# Fitting a minibinder to ribosomal protein L14e

A surface rich in lysine and arginine poses a particular chemical problem. Its charges sit on long, flexible side chains that water solvates well, so a binder must repay the cost of displacing that water. The target here, 50S ribosomal protein L14e from Candidatus Micrarchaeota, presents such a surface, interspersed with aromatic rings. All structures and binding outcomes described here are computed, not measured.

Target sequence: MIVEVGRVCVKKYGRDAGSRAVITKVGNDGFVTIITSKRQKERKCNTRHLEFLNEKVDIGNKELLDKTLGISKKEHPEKEQKRKGKK

Starting 64-residue binder: QKKLKKIYKKILKKLKELKADKRMYKKLERYYKMAENEGMDEEQFQDMFESDFYEYLDKKKKNN

Computed backbone of the complex, before any changes:
Amino acid sequence: MIVEVGRVCVKKYGRDAGSRAVITKVGNDGFVTIITSKRQKERKCNTRHLEFLNEKVDIGNKELLDKTLGISKKEHPEKEQKRKGKK
Amino acid sequence: QKKLKKIYKKILKKLKELKADKRMYKKLERYYKMAENEGMDEEQFQDMFESDFYEYLDKKKKNN
């Protein structure tokens, strides 16, 4: 079990239980700060309530972070309007 | 007055109705004190305590 920034976990209990989470900050009191797939606001979480996975992600890379969290509700980019033709 | 204190009292009443064990009351008090000292909002306080409470319930089901 390695408590470090970028460690991918699954939240076991609480409001977002069952969601993938990534540690964004390590505290000194047995708590870490995480973001989950369902709540992207950073929150404190007890490490005892996380199941640690054998996967890491660079939290500085937002696209990779979102992919790792499995965020499927990301807004679609605007459709390009190239020509007013039939296509 | 405070939203934090209001949530704390709500949870306390719930623990009493569920006849929660003494350890849960101690955990609630500890998290409330932490929230006051660190200036946590009520949502973070509630999530932290509920996580411990659900863990407690889960362990109780396995032992039963």

The binder approaches through its second and third helices and the loop between them. Each design is compared with the parent sequence, the best one so far. Substitutions always refer to the binder.

## D41→N / M48→S

This pair of substitutions is predicted to diminish binding. In the parent sequence, loop residue D41 forms a salt bridge with target K41, and M48 in helix 3 rests against target F31. The variant cannot be placed reliably on the target. Losing the charge, the nonpolar contact or both could be responsible.

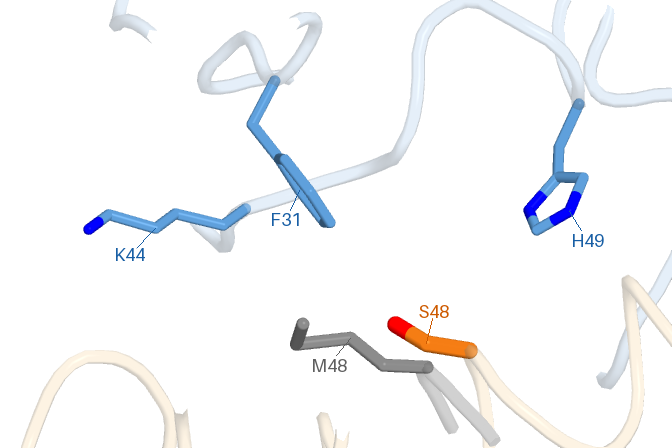
M48→S near target F31, K44 and H49, with the old side chain gray, the new one orange and target residues blue. Throughout, dashed lines are the polar contacts of just the one model drawn; only those that persist from model to model count as bonds in the text.

## E50→D / N64→Q

Predicted binding is essentially unchanged. E50 in helix 3 only grazes target R15, and aspartate likewise brushes target G14 and R15. Position 64, at the binder's tail, makes no lasting contact either way. The parent sequence is kept.

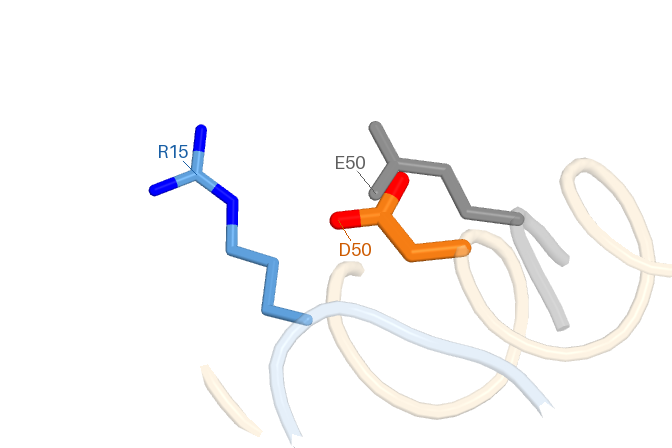
E50→D beside target R15.

## S51→Y / D52→E

The modelled interaction gets weaker, and no dependable pose emerges. In helix 3 of the parent sequence, S51 nestles against target Y13 and H49, while D52 hydrogen-bonds to that histidine. A tyrosine ring may be too bulky for the serine's place, although this design cannot separate the substitutions.

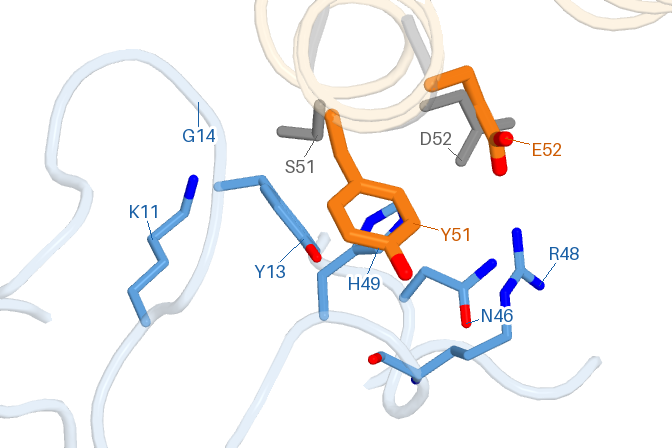
S51→Y / D52→E laid onto the earlier pose, near target Y13, N46, R48 and H49.

## M40→L / D52→E

Together these substitutions are predicted to boost binding. Loop residue M40 scarcely reaches target K44, whereas leucine lies against it. E52, one methylene longer than aspartate, keeps the hydrogen bond to target H49, adds one to target N46 and forms a salt bridge with target R48. In helix 2, binder Y31 gains a hydrogen bond to target N46, and M34 settles against target F31 and K44.

Either substitution may contribute, and both enter the parent sequence. Since E52 is accommodated here, Y51 becomes the likelier problem in the previous design.

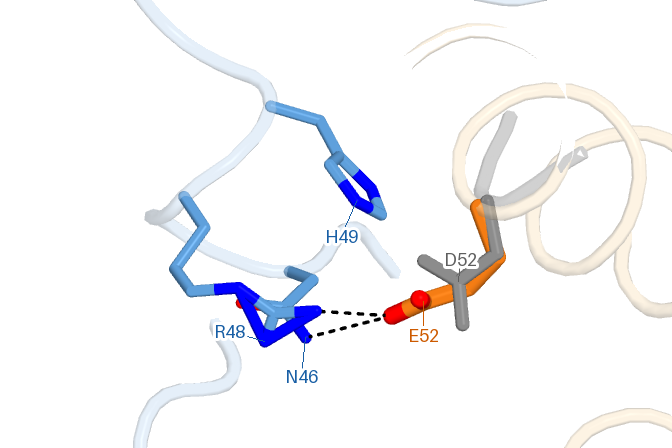
D52→E among target N46, R48 and H49.

## D47→E / E55→D

This exchange of acids is expected to reduce affinity sharply. Both lie in helix 3. D47 pairs with target K11 and R43 and hydrogen-bonds to the backbone of target R15. E55 lies against target Y13, pairs with target R48 and hydrogen-bonds to target H49. The variant has no reliable pose despite its unchanged charge, suggesting that side-chain length matters at one or both positions.

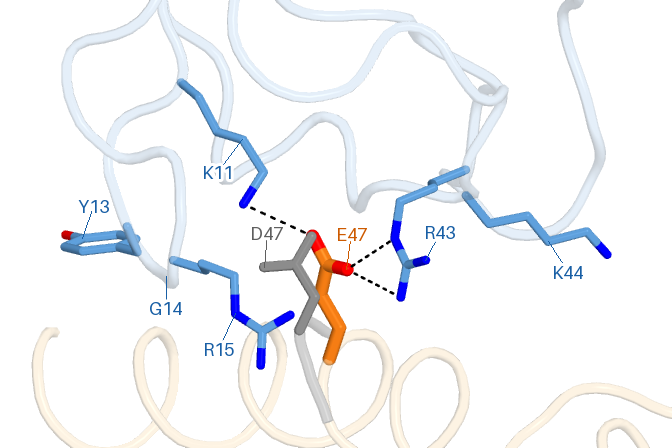
D47→E near target K11, R15 and R43.

## K27→T / Y31→F

Predicted binding is reduced by these helix 2 substitutions. Threonine removes the positive charge that K27 holds near target R48, which should help. However, binder Y31 touches target F31 and hydrogen-bonds to target N46, and its hydroxyl-free replacement holds neither contact. That loss plausibly outweighs any relief of repulsion.

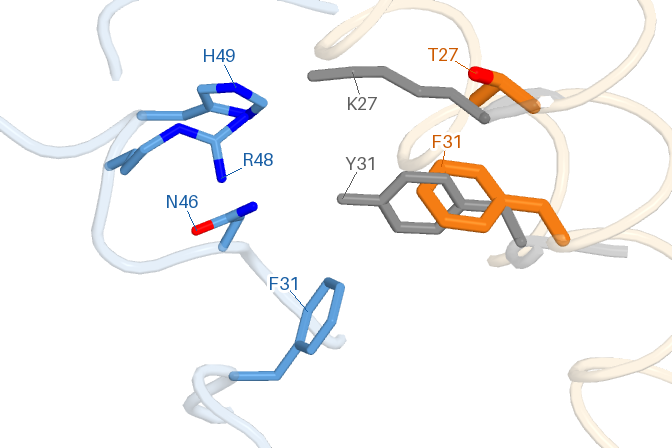
Y31→F / K27→T near target F31, N46, R48 and H49.

## E43→K / E55→Y

This design is predicted to destabilize the complex severely. In the parent sequence, E43 in helix 3 pairs with target R39, and E55 with target R48. Lysine reverses the first charge and tyrosine removes the second, probably a poor match for these arginines. No trustworthy pose remains to inspect.

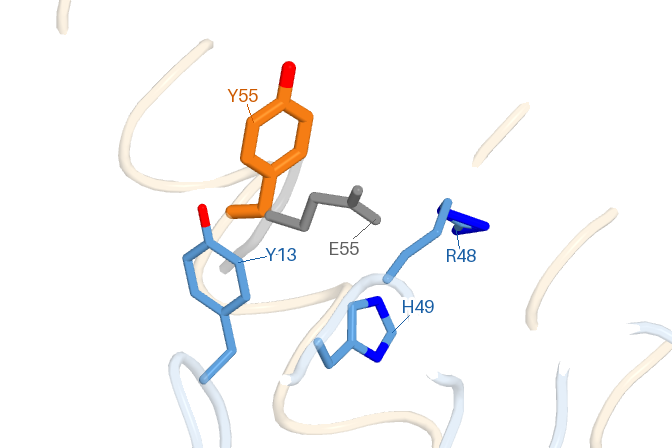
E55→Y laid onto the earlier pose, beside target Y13, R48 and H49.

## E38→Q / E55→K

These substitutions are expected to reduce affinity. In helix 2, Q38 trades a salt bridge with target K44 for hydrogen bonds to target D29 and K44. K55 still touches target Y13 but loses the glutamate's links to target R48 and H49. A lysine's hydrocarbon stem can lie against a ring, but its amine cannot stand in for a carboxylate.

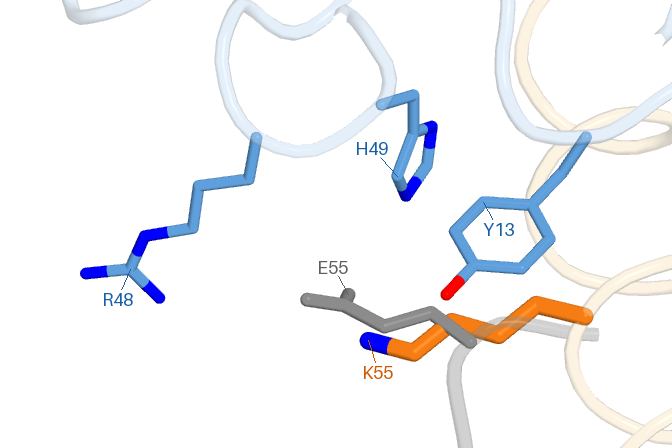
E55→K beside target Y13, R48 and H49.

## D41→E / E55→R

The modelled interaction gets weaker with this pair. E41 preserves the loop's salt bridge to target K41. R55 keeps contact with target Y13 but puts positive charge beside target R48, and binder M34 and L40 lose touch with target K44. The charge reversal is the more likely cause.

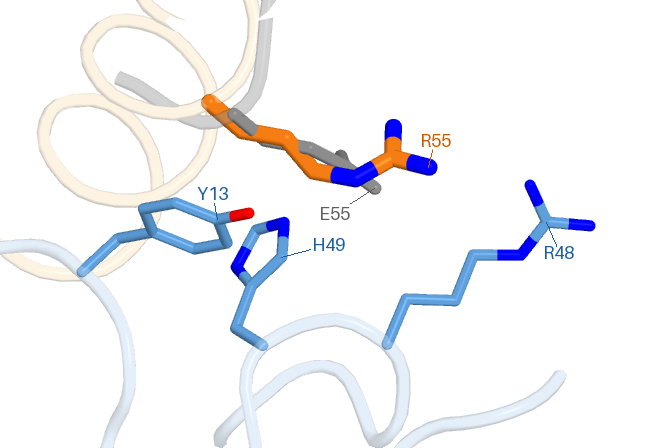
E55→R beside target Y13, R48 and H49.

## E50→R / E52→L

Here the substitutions are predicted to diminish binding. In the current parent sequence E50 forms a salt bridge with target R15, so arginine turns an attraction into a like-charge encounter. L52 still touches target H49 but cannot reproduce the glutamate's polar bonds to target N46, R48 and H49. Both changes plausibly cost something.

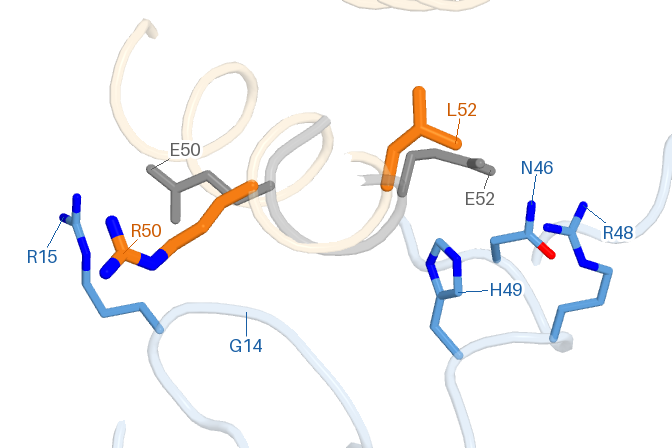
E52→L / E50→R near target R15, N46, R48 and H49.

## E43→Q / S51→L

Predicted binding is reduced. Neutral Q43 gives up the salt bridge with target R39 and only skims it. L51 still contacts target Y13 and H49 but lacks the serine's hydrogen bond to the Y13 backbone. Binder D47 also loses its pairing with target K11, perhaps because the larger leucine disturbs the local fit.

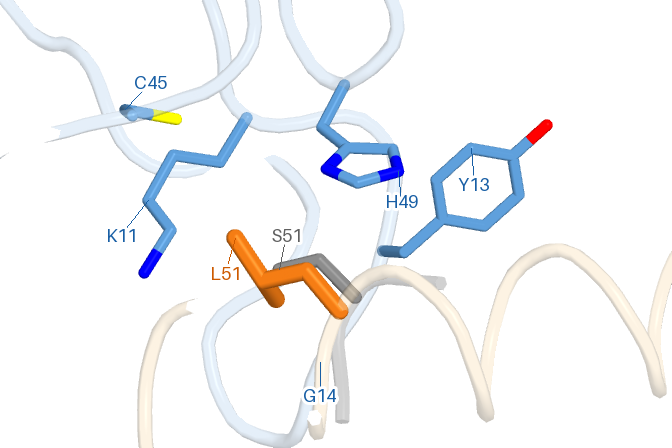
S51→L near target K11, Y13 and H49.

## E43→V / E55→K

This combination is predicted to destabilize the complex. V43 cannot pair with target R39 and makes only glancing contact with target R43. K55 again retains target Y13 while losing R48 and H49. Binder Q44, in helix 3, also loses its hydrogen bond to the target K44 backbone. The result fits a preference for acids along this helix.

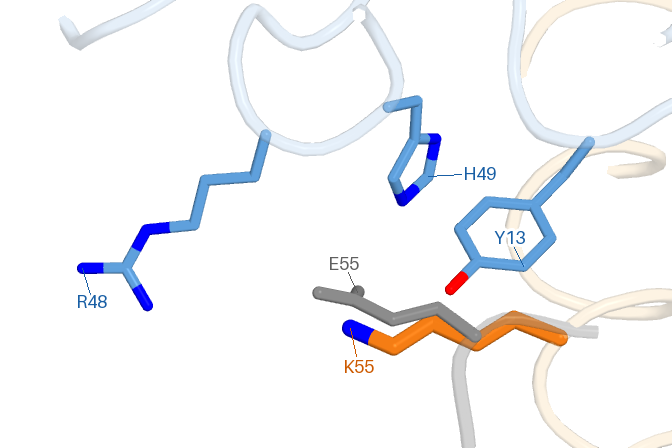
E55→K next to target Y13, R48 and H49.

## E50→T / S51→L

The modelled interaction gets much weaker, and the binder's placement becomes uncertain. Threonine cannot replace the salt bridge from E50 to target R15, nor leucine the hydrogen bond from S51 to the target Y13 backbone. L51 retained a pose when paired with Q43, so leucine alone seems insufficient to explain so large a loss.

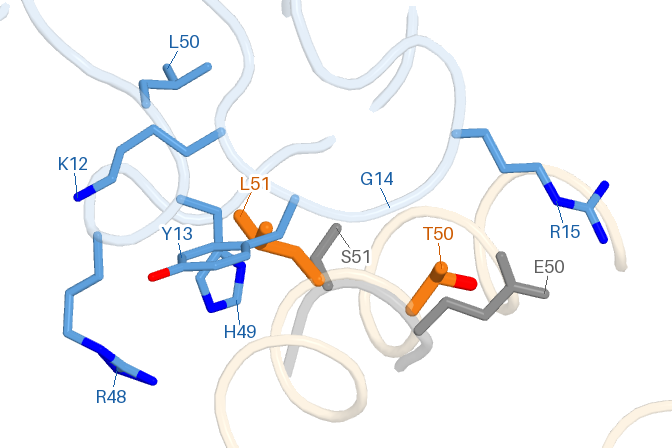
S51→L / E50→T laid onto the earlier pose, near target Y13, R15 and H49.

## D47→E / E55→R

This design is expected to reduce affinity. E47 pairs with target R39 and R43, but abandons target K11 and the R15 backbone and comes near the acidic target D16. The longer side chain apparently carries its charge away from the spot that aspartate fits. R55 again faces the like charge of target R48, so the blame cannot be divided.

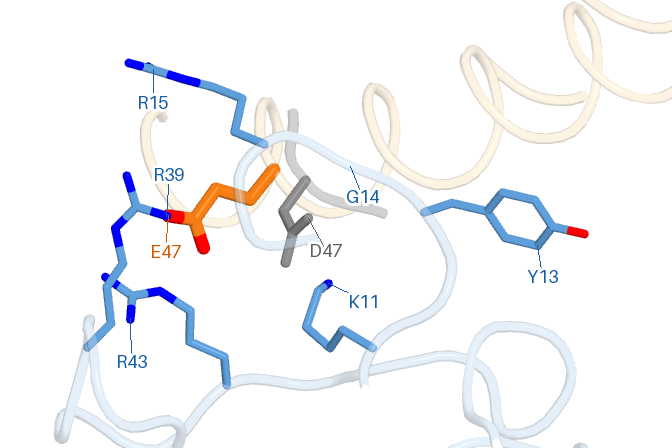
D47→E near target K11, R15, R39 and R43.

## K2→F / Q44→N

Predicted binding is improved. Position 2, in helix 1, has no persistent target contact with either side chain. The shorter N44 keeps the contact with target R43 and the hydrogen bond to the target K44 backbone, and now also nestles against K44. Binder M48 loses target F31, and E52 its bond to target N46. A snugger fit at position 44 may account for the gain, though it is not isolated. Both substitutions are carried forward.

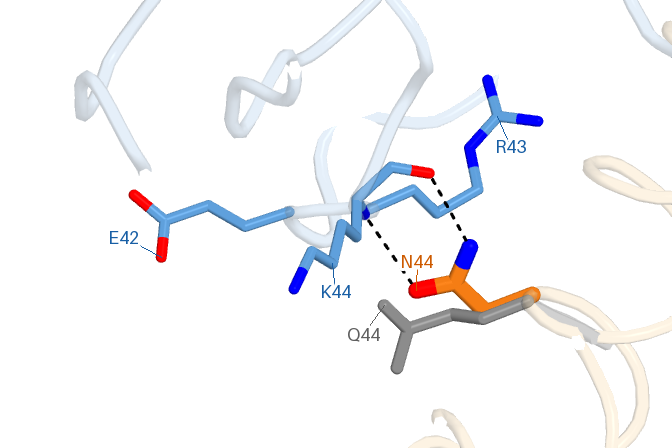
Q44→N beside target E42, R43 and K44.

## M24→L / S51→D

This pair leaves predicted binding about the same. Position 24, in helix 2, stays off the interface. D51 keeps contact with target Y13 and H49 and exchanges the serine's backbone hydrogen bond for a salt bridge with target K11, while binder Q46 loses target R15. Gains and losses may cancel, and the parent sequence stands.

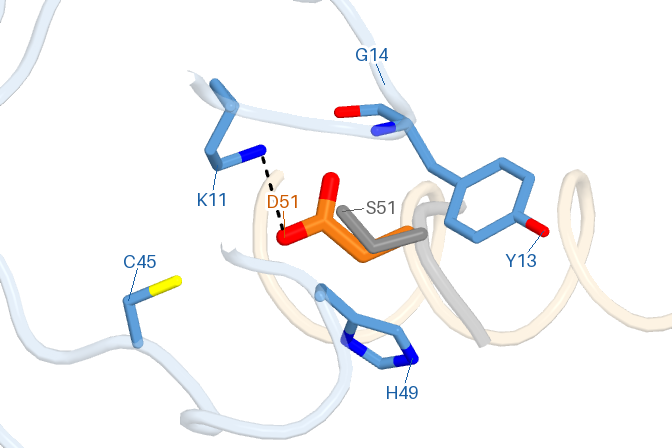
S51→D near target K11, Y13 and H49.

## Q1→S / M24→L

These substitutions are expected to enhance affinity, and both join the parent sequence. Neither the N-terminal residue nor position 24 holds a target contact, before or after. Binder E50 gains packing against target R15, but the contacts do not explain how these substitutions help.

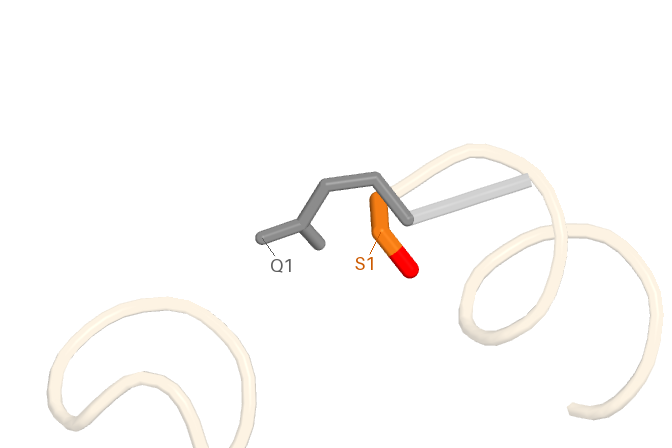
Q1→S, with no target residue close enough to draw.

## L18→E / R23→S

Predicted binding shows no clear change. Position 18 in helix 1 and position 23 in helix 2 have no sustained target contact in either version, and the substitutions are not kept.

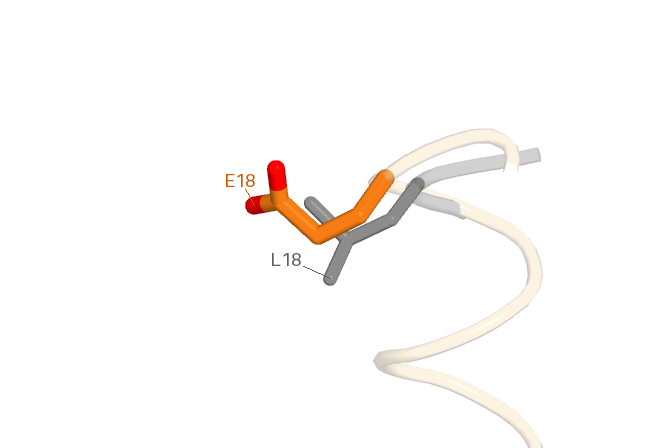
L18→E, with no target residue near enough to show.

## What the target asks of a binder

The best design carries Q1→S / K2→F / M24→L / M40→L / Q44→N / D52→E. It is predicted to bind far better than the starting design, with a confidently modelled interface.

Final sequence: SFKLKKIYKKILKKLKELKADKRLYKKLERYYKMAENEGLDEENFQDMFESEFYEYLDKKKKNN

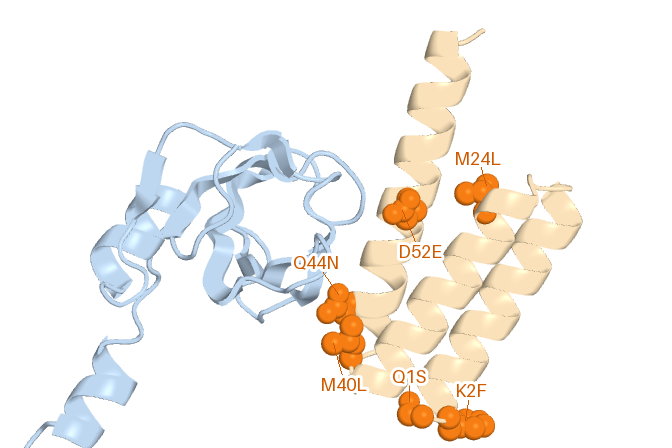
The final complex, with the target pale blue, the binder pale orange and side chains that differ from the start as orange spheres.

The predictions favor an acidic helix 3 whose side chains have the right reach. Binder D47 fits among target K11, R15 and R43, while E52 and E55 serve target R48 and H49, with E55 also lying against target Y13. Binder E43 and E50 pair with target R39 and R15, and D58 hydrogen-bonds to target Y13. Outside this helix, binder E38 and D41 meet target K44 and K41.

Uncharged residues complete the fit. Binder M34, L40, N44 and M48 gather around target K44, with the amide of N44 suited to its backbone. Tyrosine at binder position 31 offers a ring to target F31 and a hydroxyl to target N46. Position 51 appears to want a small polar residue, serine or aspartate.

Because substitutions come in pairs, these individual preferences remain inferences. Still, the predictions argue against bulk at binder position 51, against removing or reversing the charge at 43, 50, 52 or 55, and against assuming that aspartate and glutamate are interchangeable at 47 and 55.